Designing a minibinder for a Rubrobacter xylanophilus N-acetyltransferase

The target is an N-acetyltransferase from Rubrobacter xylanophilus, possibly just one domain of the protein. The site combines an exposed strand near its N terminus, the face of an adjacent helix and a stretch near its C terminus. All structures and binding outcomes here are computed, and none has been measured experimentally.

Target sequence: MRNNNAMELTVRPVAAENLNDFVALFESRGAPHFCWCTLYRMPDQRLLSNAEKKEAMCNMLHEGIPVGVLAYDGERPIGWCSVAPRETYKRLDRSRTMPRVTPADLPTWTILCFFVLRTYRSKGVAKRLLEGAVAYARAQGAQVIEAYPFDTAGLSSTHRGHSSLFKKAGFRQDGKRWFLETFNFVSLPEKKNGSKT

Starting binder, 91 residues: MKKPTEYIIEINGKKYKLKVENGSSFKEAVDKGDILFLENDEKDFILVKVGNKLSVFIKPKDEDDYQPLLLVKKSEIINDPDKLLELIAKQ

Folding the sequences together gives this model.
Amino acid sequence: MRNNNAMELTVRPVAAENLNDFVALFESRGAPHFCWCTLYRMPDQRLLSNAEKKEAMCNMLHEGIPVGVLAYDGERPIGWCSVAPRETYKRLDRSRTMPRVTPADLPTWTILCFFVLRTYRSKGVAKRLLEGAVAYARAQGAQVIEAYPFDTAGLSSTHRGHSSLFKKAGFRQDGKRWFLETFNFVSLPEKKNGSKT
Amino acid sequence: MKKPTEYIIEINGKKYKLKVENGSSFKEAVDKGDILFLENDEKDFILVKVGNKLSVFIKPKDEDDYQPLLLVKKSEIINDPDKLLELIAKQ
């Protein structure tokens, strides 16, 4: 029986400071070499080389476009979840299977991709990535968070995540679309107001 | 030996577990932009820093979805990070 020691699982948004970890995850053996990073972000990513896909994702990050959240075991990047404002996924602009159903001015974020290193699968990494992605989106003003998980049984690694993952996280289902809504935060008082009259 | 990745923090008699990077303090993890997972026996919490604000989300363990709880400016966290943990403990 294999001894499974405790994993130092943490989650962090992709940013300039950890861009090298994002790159290393997707250049590791068995990774999709940025194919999943660009699949929904670009209308025709099939015309790009792997180097061009890498450059496109790095440029999105430098332009301030959210590219998602990373999971770590200690210092090692082990997984990723794509979460961003819906409008930044340019492939969705003409999608018949994933149409926009929220008003155009309602801040809507979409979760479309997961990747977890093979040796870290079935260890709760996808759950932590999803929880982190939802919290990250909400902290940036998302009022709706949506996803289009796969229901196909037997897939060892699904691009859009499995529907059971989203169900357990409290997403409601409407056909192929799964979604969460966000309530207002409670703000702390910044200073005491006194009468000066 | 490496420092633990889980710390037990006691506030007002309640114990909280906090997951951080090995060797990181609470303040260091927040400053890095880590998404922090905090829990006690009754509730789960997620803390997310964006810009100069820290968002706190809460989920009772018998529920499925996190909901917003607190939005705190970073200046209060920098000057008295224990104040944030005390406010969380009151929830």

In the starting model, the binder's Ile35 makes a backbone hydrogen bond to the target's Val11, and its neighbour Asp34 forms a salt bridge with the target's Arg12. The binder's Phe37, Ile46, Val48, Val50 and Phe57 cover the target helix from Arg128 to Gln140. Further along, the binder's Asp65 pairs with the target's Arg138, while its Gln67 and Pro68 lie against the target's Phe183. Every change below is made in the binder, and each mutant is compared with the baseline, meaning the best design so far.

I46V is predicted to bind much more weakly than the starting design. Ile46 sits on a binder strand and rests against Glu131 and Ala135 of the target helix. Valine is just one carbon shorter, yet the mutant has no reliable docked structure, which suggests that the extra reach matters.

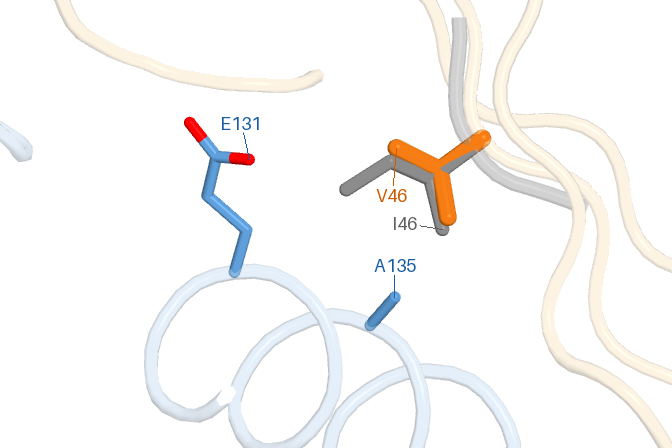
I46V beside the target's Glu131 and Ala135, with the old side chain in gray, the new one in orange and target residues in blue. Throughout, dashed lines are the polar contacts of just the one model drawn; the discussion ignores those that don't recur across predictions.

I46W, at the same position, is also predicted to bind much more weakly, again without a trustworthy placement. Tryptophan is probably too bulky to fit against the helix. With valine also disfavoured, the space seems to suit a side chain of about isoleucine's size.

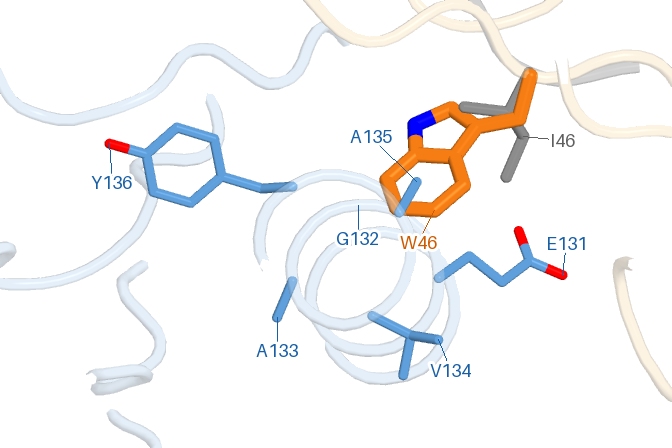
I46W laid onto the earlier pose, with target residues Glu131 through Tyr136.

With G33I, the binder is predicted to bind far more weakly. Gly33 lies in a loop that only grazes the target's Arg12 and Pro13, and the mutant's position on the target is uncertain. Glycine allows backbone angles that isoleucine does not, so the change may distort the loop carrying Asp34 and Ile35.

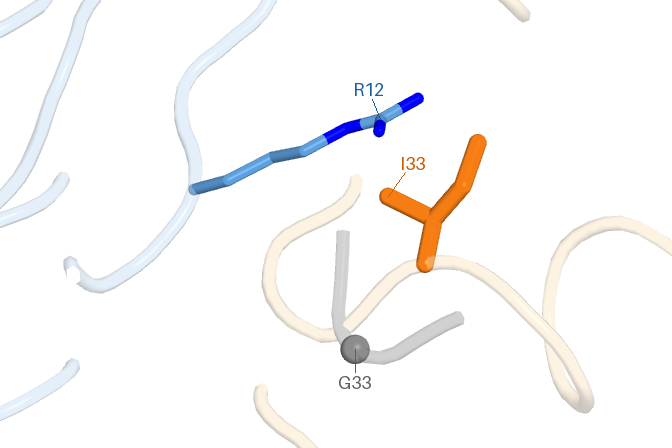
G33I near the target's Arg12.

I35F is predicted to bind much more weakly. Besides its backbone bond, Ile35 tucks its side chain against the target's Val11, Pro13 and Gly132. Phenylalanine yields no dependable complex, perhaps because its ring holds the two backbones too far apart.

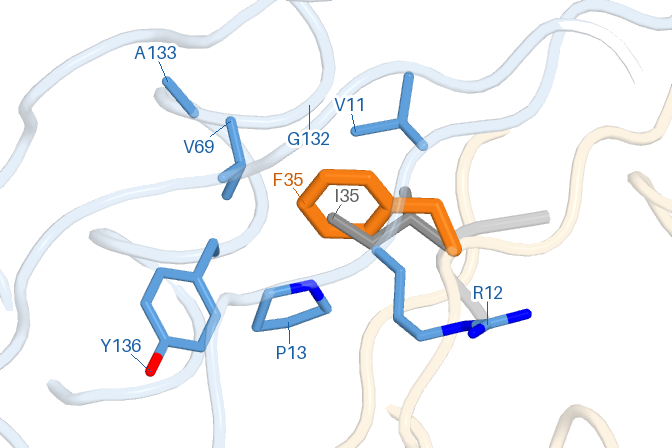
I35F laid onto the earlier pose, with target residues including Val11, Pro13 and Gly132.

The E21S mutant is predicted to bind much more tightly and becomes the baseline. This loop position only brushes the target's Thr10, whether it holds glutamate or serine. The binder shifts on the target, and its Pro68 loses contact with the target's Phe183. The contacts do not explain the gain, though a smaller side chain may let the binder settle more comfortably.

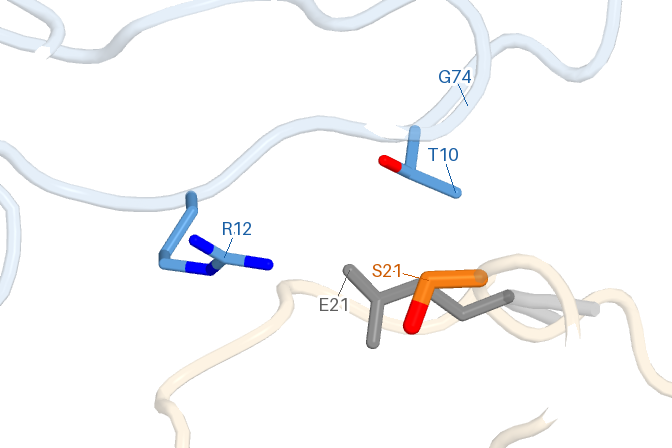
E21S with the target's Thr10, Arg12 and Gly74.

F37L, added to E21S, is predicted to bind far more weakly. In this baseline, the ring of Phe37 extends from a binder strand to the target's Val11, Arg128 and Glu131. The leucine version cannot be placed with confidence, so being hydrophobic is apparently not enough here.

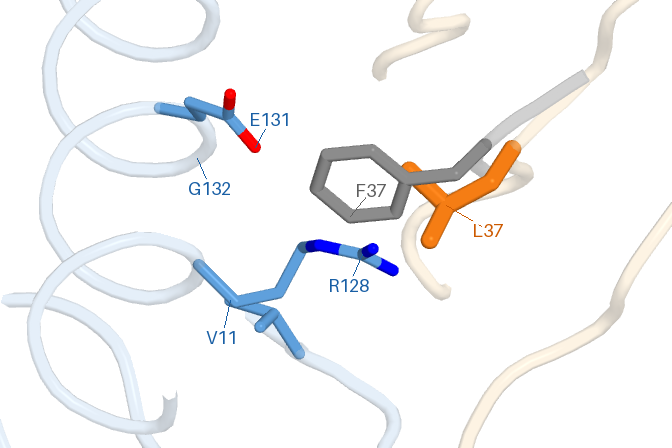
F37L laid onto the earlier pose, with the target's Val11, Arg128, Glu131 and Gly132.

A29S is predicted to bind more tightly, so the baseline becomes E21S/A29S. The position is in a binder helix, and neither alanine nor serine makes lasting contact with the target. Any benefit is presumably indirect, perhaps through the way this helix positions the following loop.

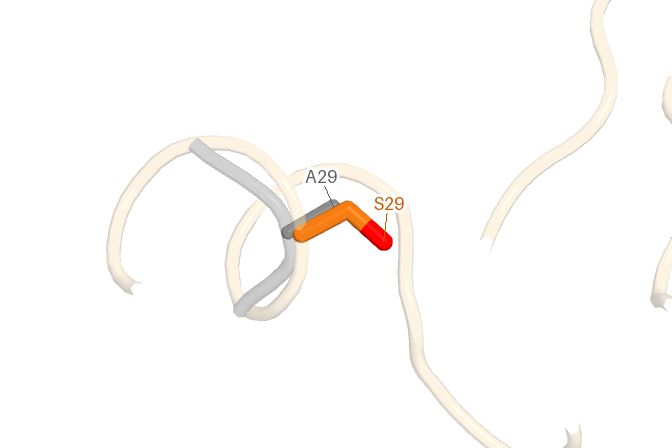
A29S, with no target residue close enough to draw.

For K19S, the prediction is that it binds much more weakly. Lys19, on a binder strand, lies near the like-charged target Arg128 in the starting model but has no consistent partner in this baseline. Serine has none either, leaving the loss unexplained by contacts.

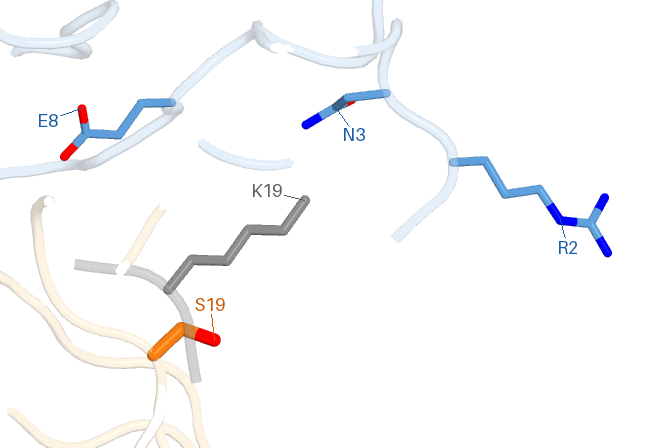
K19S with the target's Arg2, Asn3 and Glu8.

F37L, now tested on E21S/A29S, is again predicted to bind much more weakly. Phe37 still touches the target's Val11, Arg128 and Glu131, and leucine again leaves the docking unresolved. The preference for phenylalanine holds in both backgrounds.

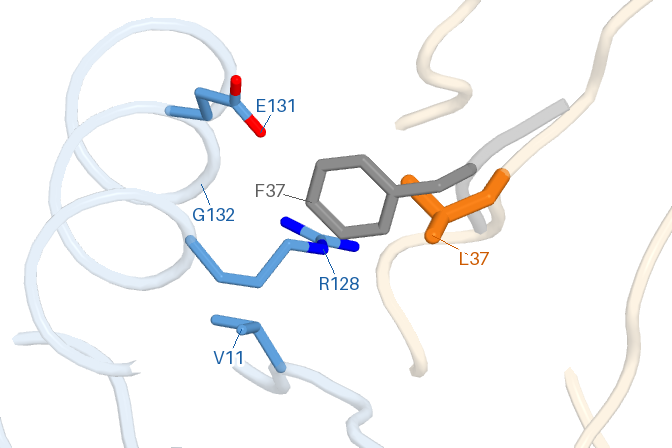
F37L with the target's Val11, Arg128, Glu131 and Gly132.

F37H is predicted to bind far more weakly as well. Histidine stays against the target's Arg128 and even hydrogen bonds to it, but gives up Val11 and Glu131. The binder moves, breaking the salt bridge from its Asp65 to the target's Arg138, and its Tyr66 and Pro68 come away from the target's Glu131 and Phe185, respectively. A smaller, polar ring seems unable to hold the same arrangement.

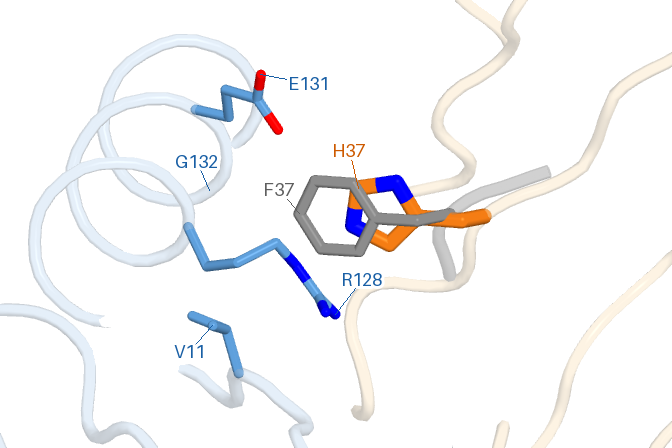
F37H with the target's Val11, Arg128, Glu131 and Gly132.

S21Q is predicted to bind more weakly. Ser21 only skims the target's Thr10 and Arg12, whereas glutamine reaches the backbone of the target's Gly74 and makes a hydrogen bond. An added bond need not improve a design. Since serine outperforms both glutamate and glutamine, small size is probably what suits this position.

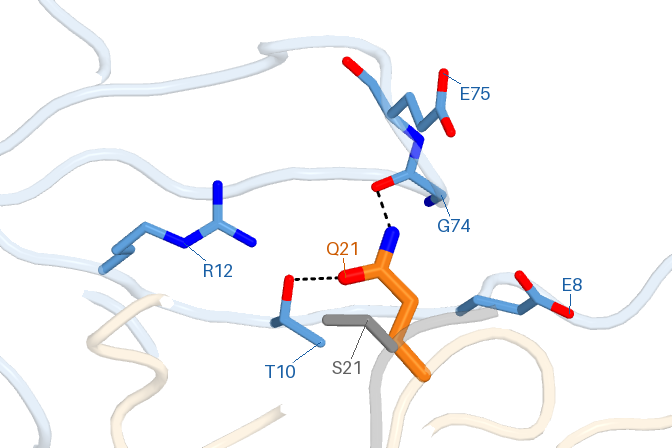
S21Q with target residues including Thr10, Arg12 and Gly74.

The I35K mutant is predicted to bind much more weakly, and no convincing bound structure emerges. Lysine would bring a charge into the nonpolar spot that Ile35 fills between the target's Val11, Pro13 and Gly132. Together with the phenylalanine result, this suggests a need for a side chain that is both compact and hydrophobic.

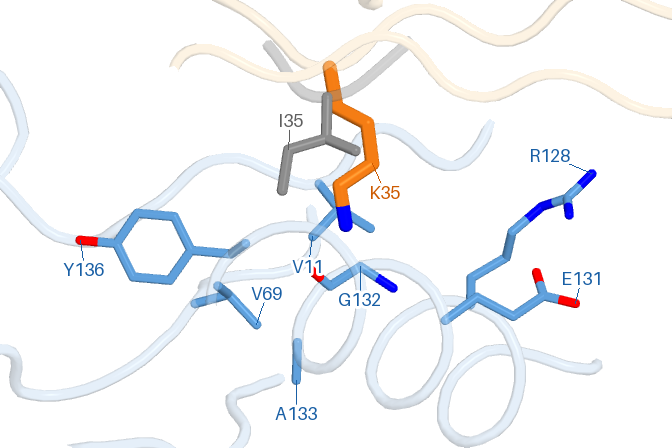
I35K laid onto the earlier pose, with target residues including Val11, Val69 and Gly132.

D34A is predicted to bind far more weakly. The salt bridge from this binder loop to the target's Arg12 disappears, and alanine makes only glancing contact with Val11 and Arg12. The charge pair likely helps secure the loop beside the backbone bond from Ile35.

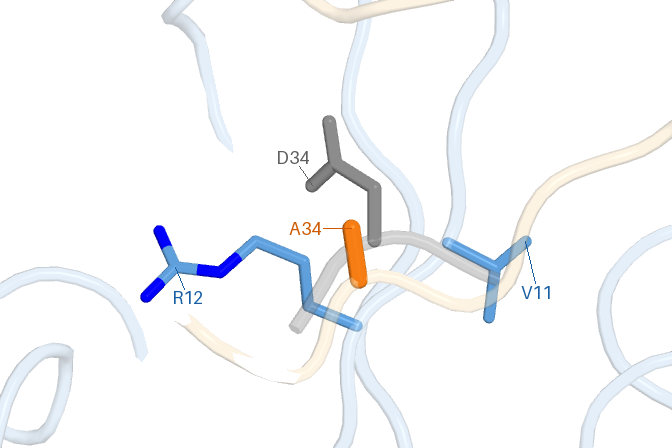
D34A beside the target's Val11 and Arg12.

With K19Y, the design is predicted to bind much more weakly. Lys19 has no persistent target contact to lose, yet the tyrosine mutant has no well-defined docking position. Both a small and a large neutral replacement fare badly, so lysine may contribute through its charge or through the binder's own fold.

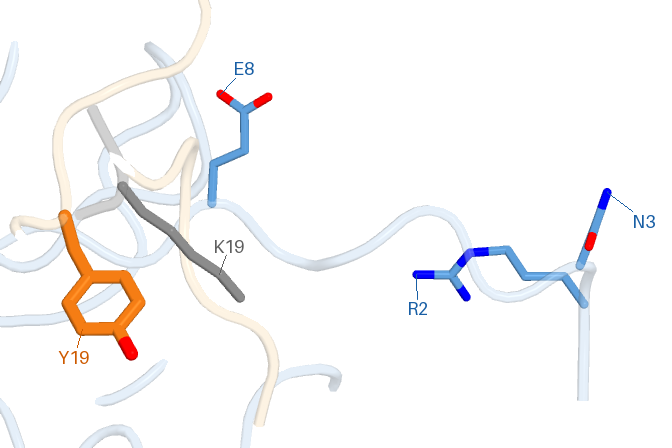
K19Y with the target's Arg2, Asn3 and Glu8.

K73D is predicted to bind much more tightly, making E21S/A29S/K73D the baseline. Neither lysine nor aspartate in this binder loop keeps in contact with the target, but the binder repositions and engages the target's N-terminal region. The binder's Met1 now lies against the target's Met7, while its Lys2 and Gly23 form backbone-to-backbone hydrogen bonds with the target's Met7 and Leu9, respectively. These additions plausibly account for the gain, although how the charge reversal brings them about is unclear.

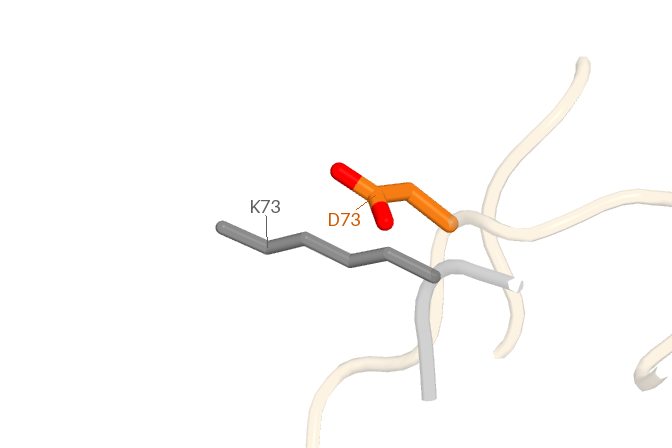
K73D, with no target residue near enough to draw.

M1F is predicted to bind more weakly. At the binder's N terminus, Met1 nestles against the target's Met7 and Leu9, while phenylalanine finds no stable partner. The backbone bonds from the binder's Lys2 and Gly23 vanish too. The binder's Glu28 is no longer near the like-charged target Glu75, but that evidently does not compensate. Flexible methionine may fit here in a way that a rigid ring cannot.

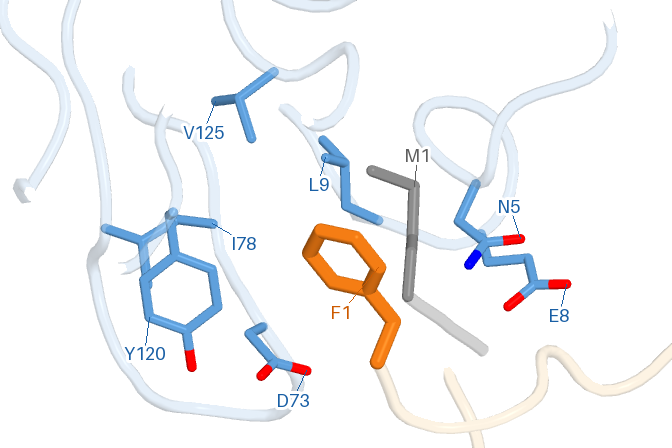
M1F, with the old binder laid onto the new pose and target residues including Asn5, Glu8 and Leu9.

F37Q is predicted to bind far more weakly. Phe37 now rests only on the target's Arg128, yet replacing it with glutamine leaves the binder without a credible placement. Considering leucine and histidine too, the broad nonpolar ring seems to be what counts, possibly by supporting nearby binder residues as well.

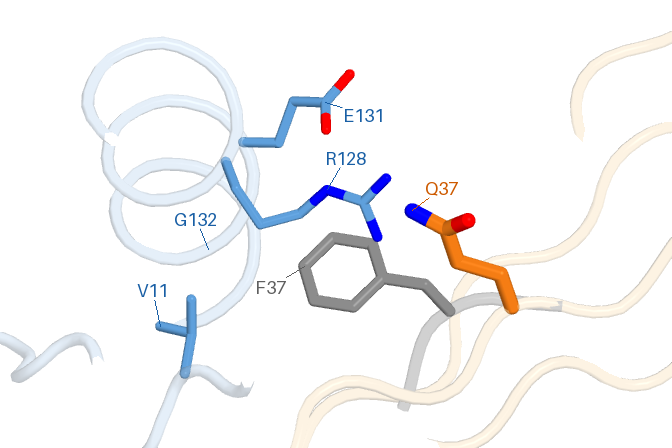
F37Q laid onto the earlier pose, with the target's Val11, Arg128, Glu131 and Gly132.

The best design overall is E21S/A29S/K73D. It is predicted to bind much more tightly than the starting binder, and its interface is modelled with confidence.

Final sequence: MKKPTEYIIEINGKKYKLKVSNGSSFKESVDKGDILFLENDEKDFILVKVGNKLSVFIKPKDEDDYQPLLLVDKSEIINDPDKLLELIAKQ

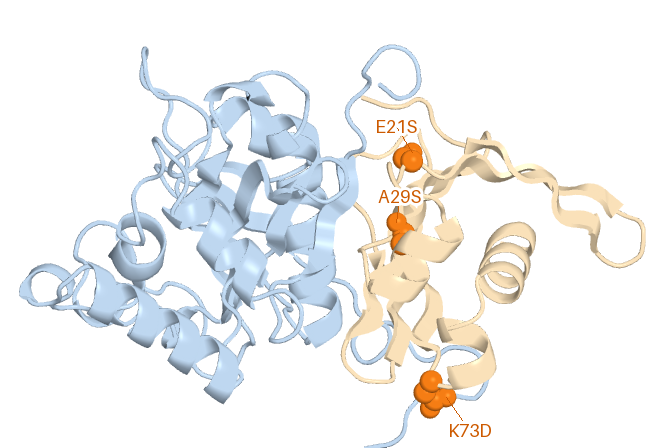
The final complex, with the target in pale blue, the binder in pale orange and the side chains changed by E21S/A29S/K73D as orange spheres.

For this target, the predictions favor a binder that grips the exposed strand and covers the adjacent helix with closely fitted hydrophobic side chains. At the strand, that means an acidic Asp34 facing the target's Arg12, a compact Ile35 against the target's Val11, Pro13 and Gly132, and a flexible Met1 with nearby backbone bonds to the target's Met7 and Leu9. At the helix, it means the binder's aromatic Phe37 on Arg128 and its medium-sized Ile46 on Glu131 and Ala135. The binder's Val48, Val50 and Phe57 extend that cover, its Asp65 pairs with the target's Arg138, and its Gln67 and Pro68 engage the target from Glu181 to Phe185, though none of these positions is tested by mutation.

Around this core, the predictions favor serine at binder positions 21 and 29, aspartate at 73, and keeping Gly33 and Lys19. They argue against resizing Ile46, putting bulk or positive charge at 35, removing the acid at 34, or trading Phe37 for something smaller or more polar. They also warn against assuming that a residue with little target contact is free to change, since such positions produce both large predicted gains and large predicted losses.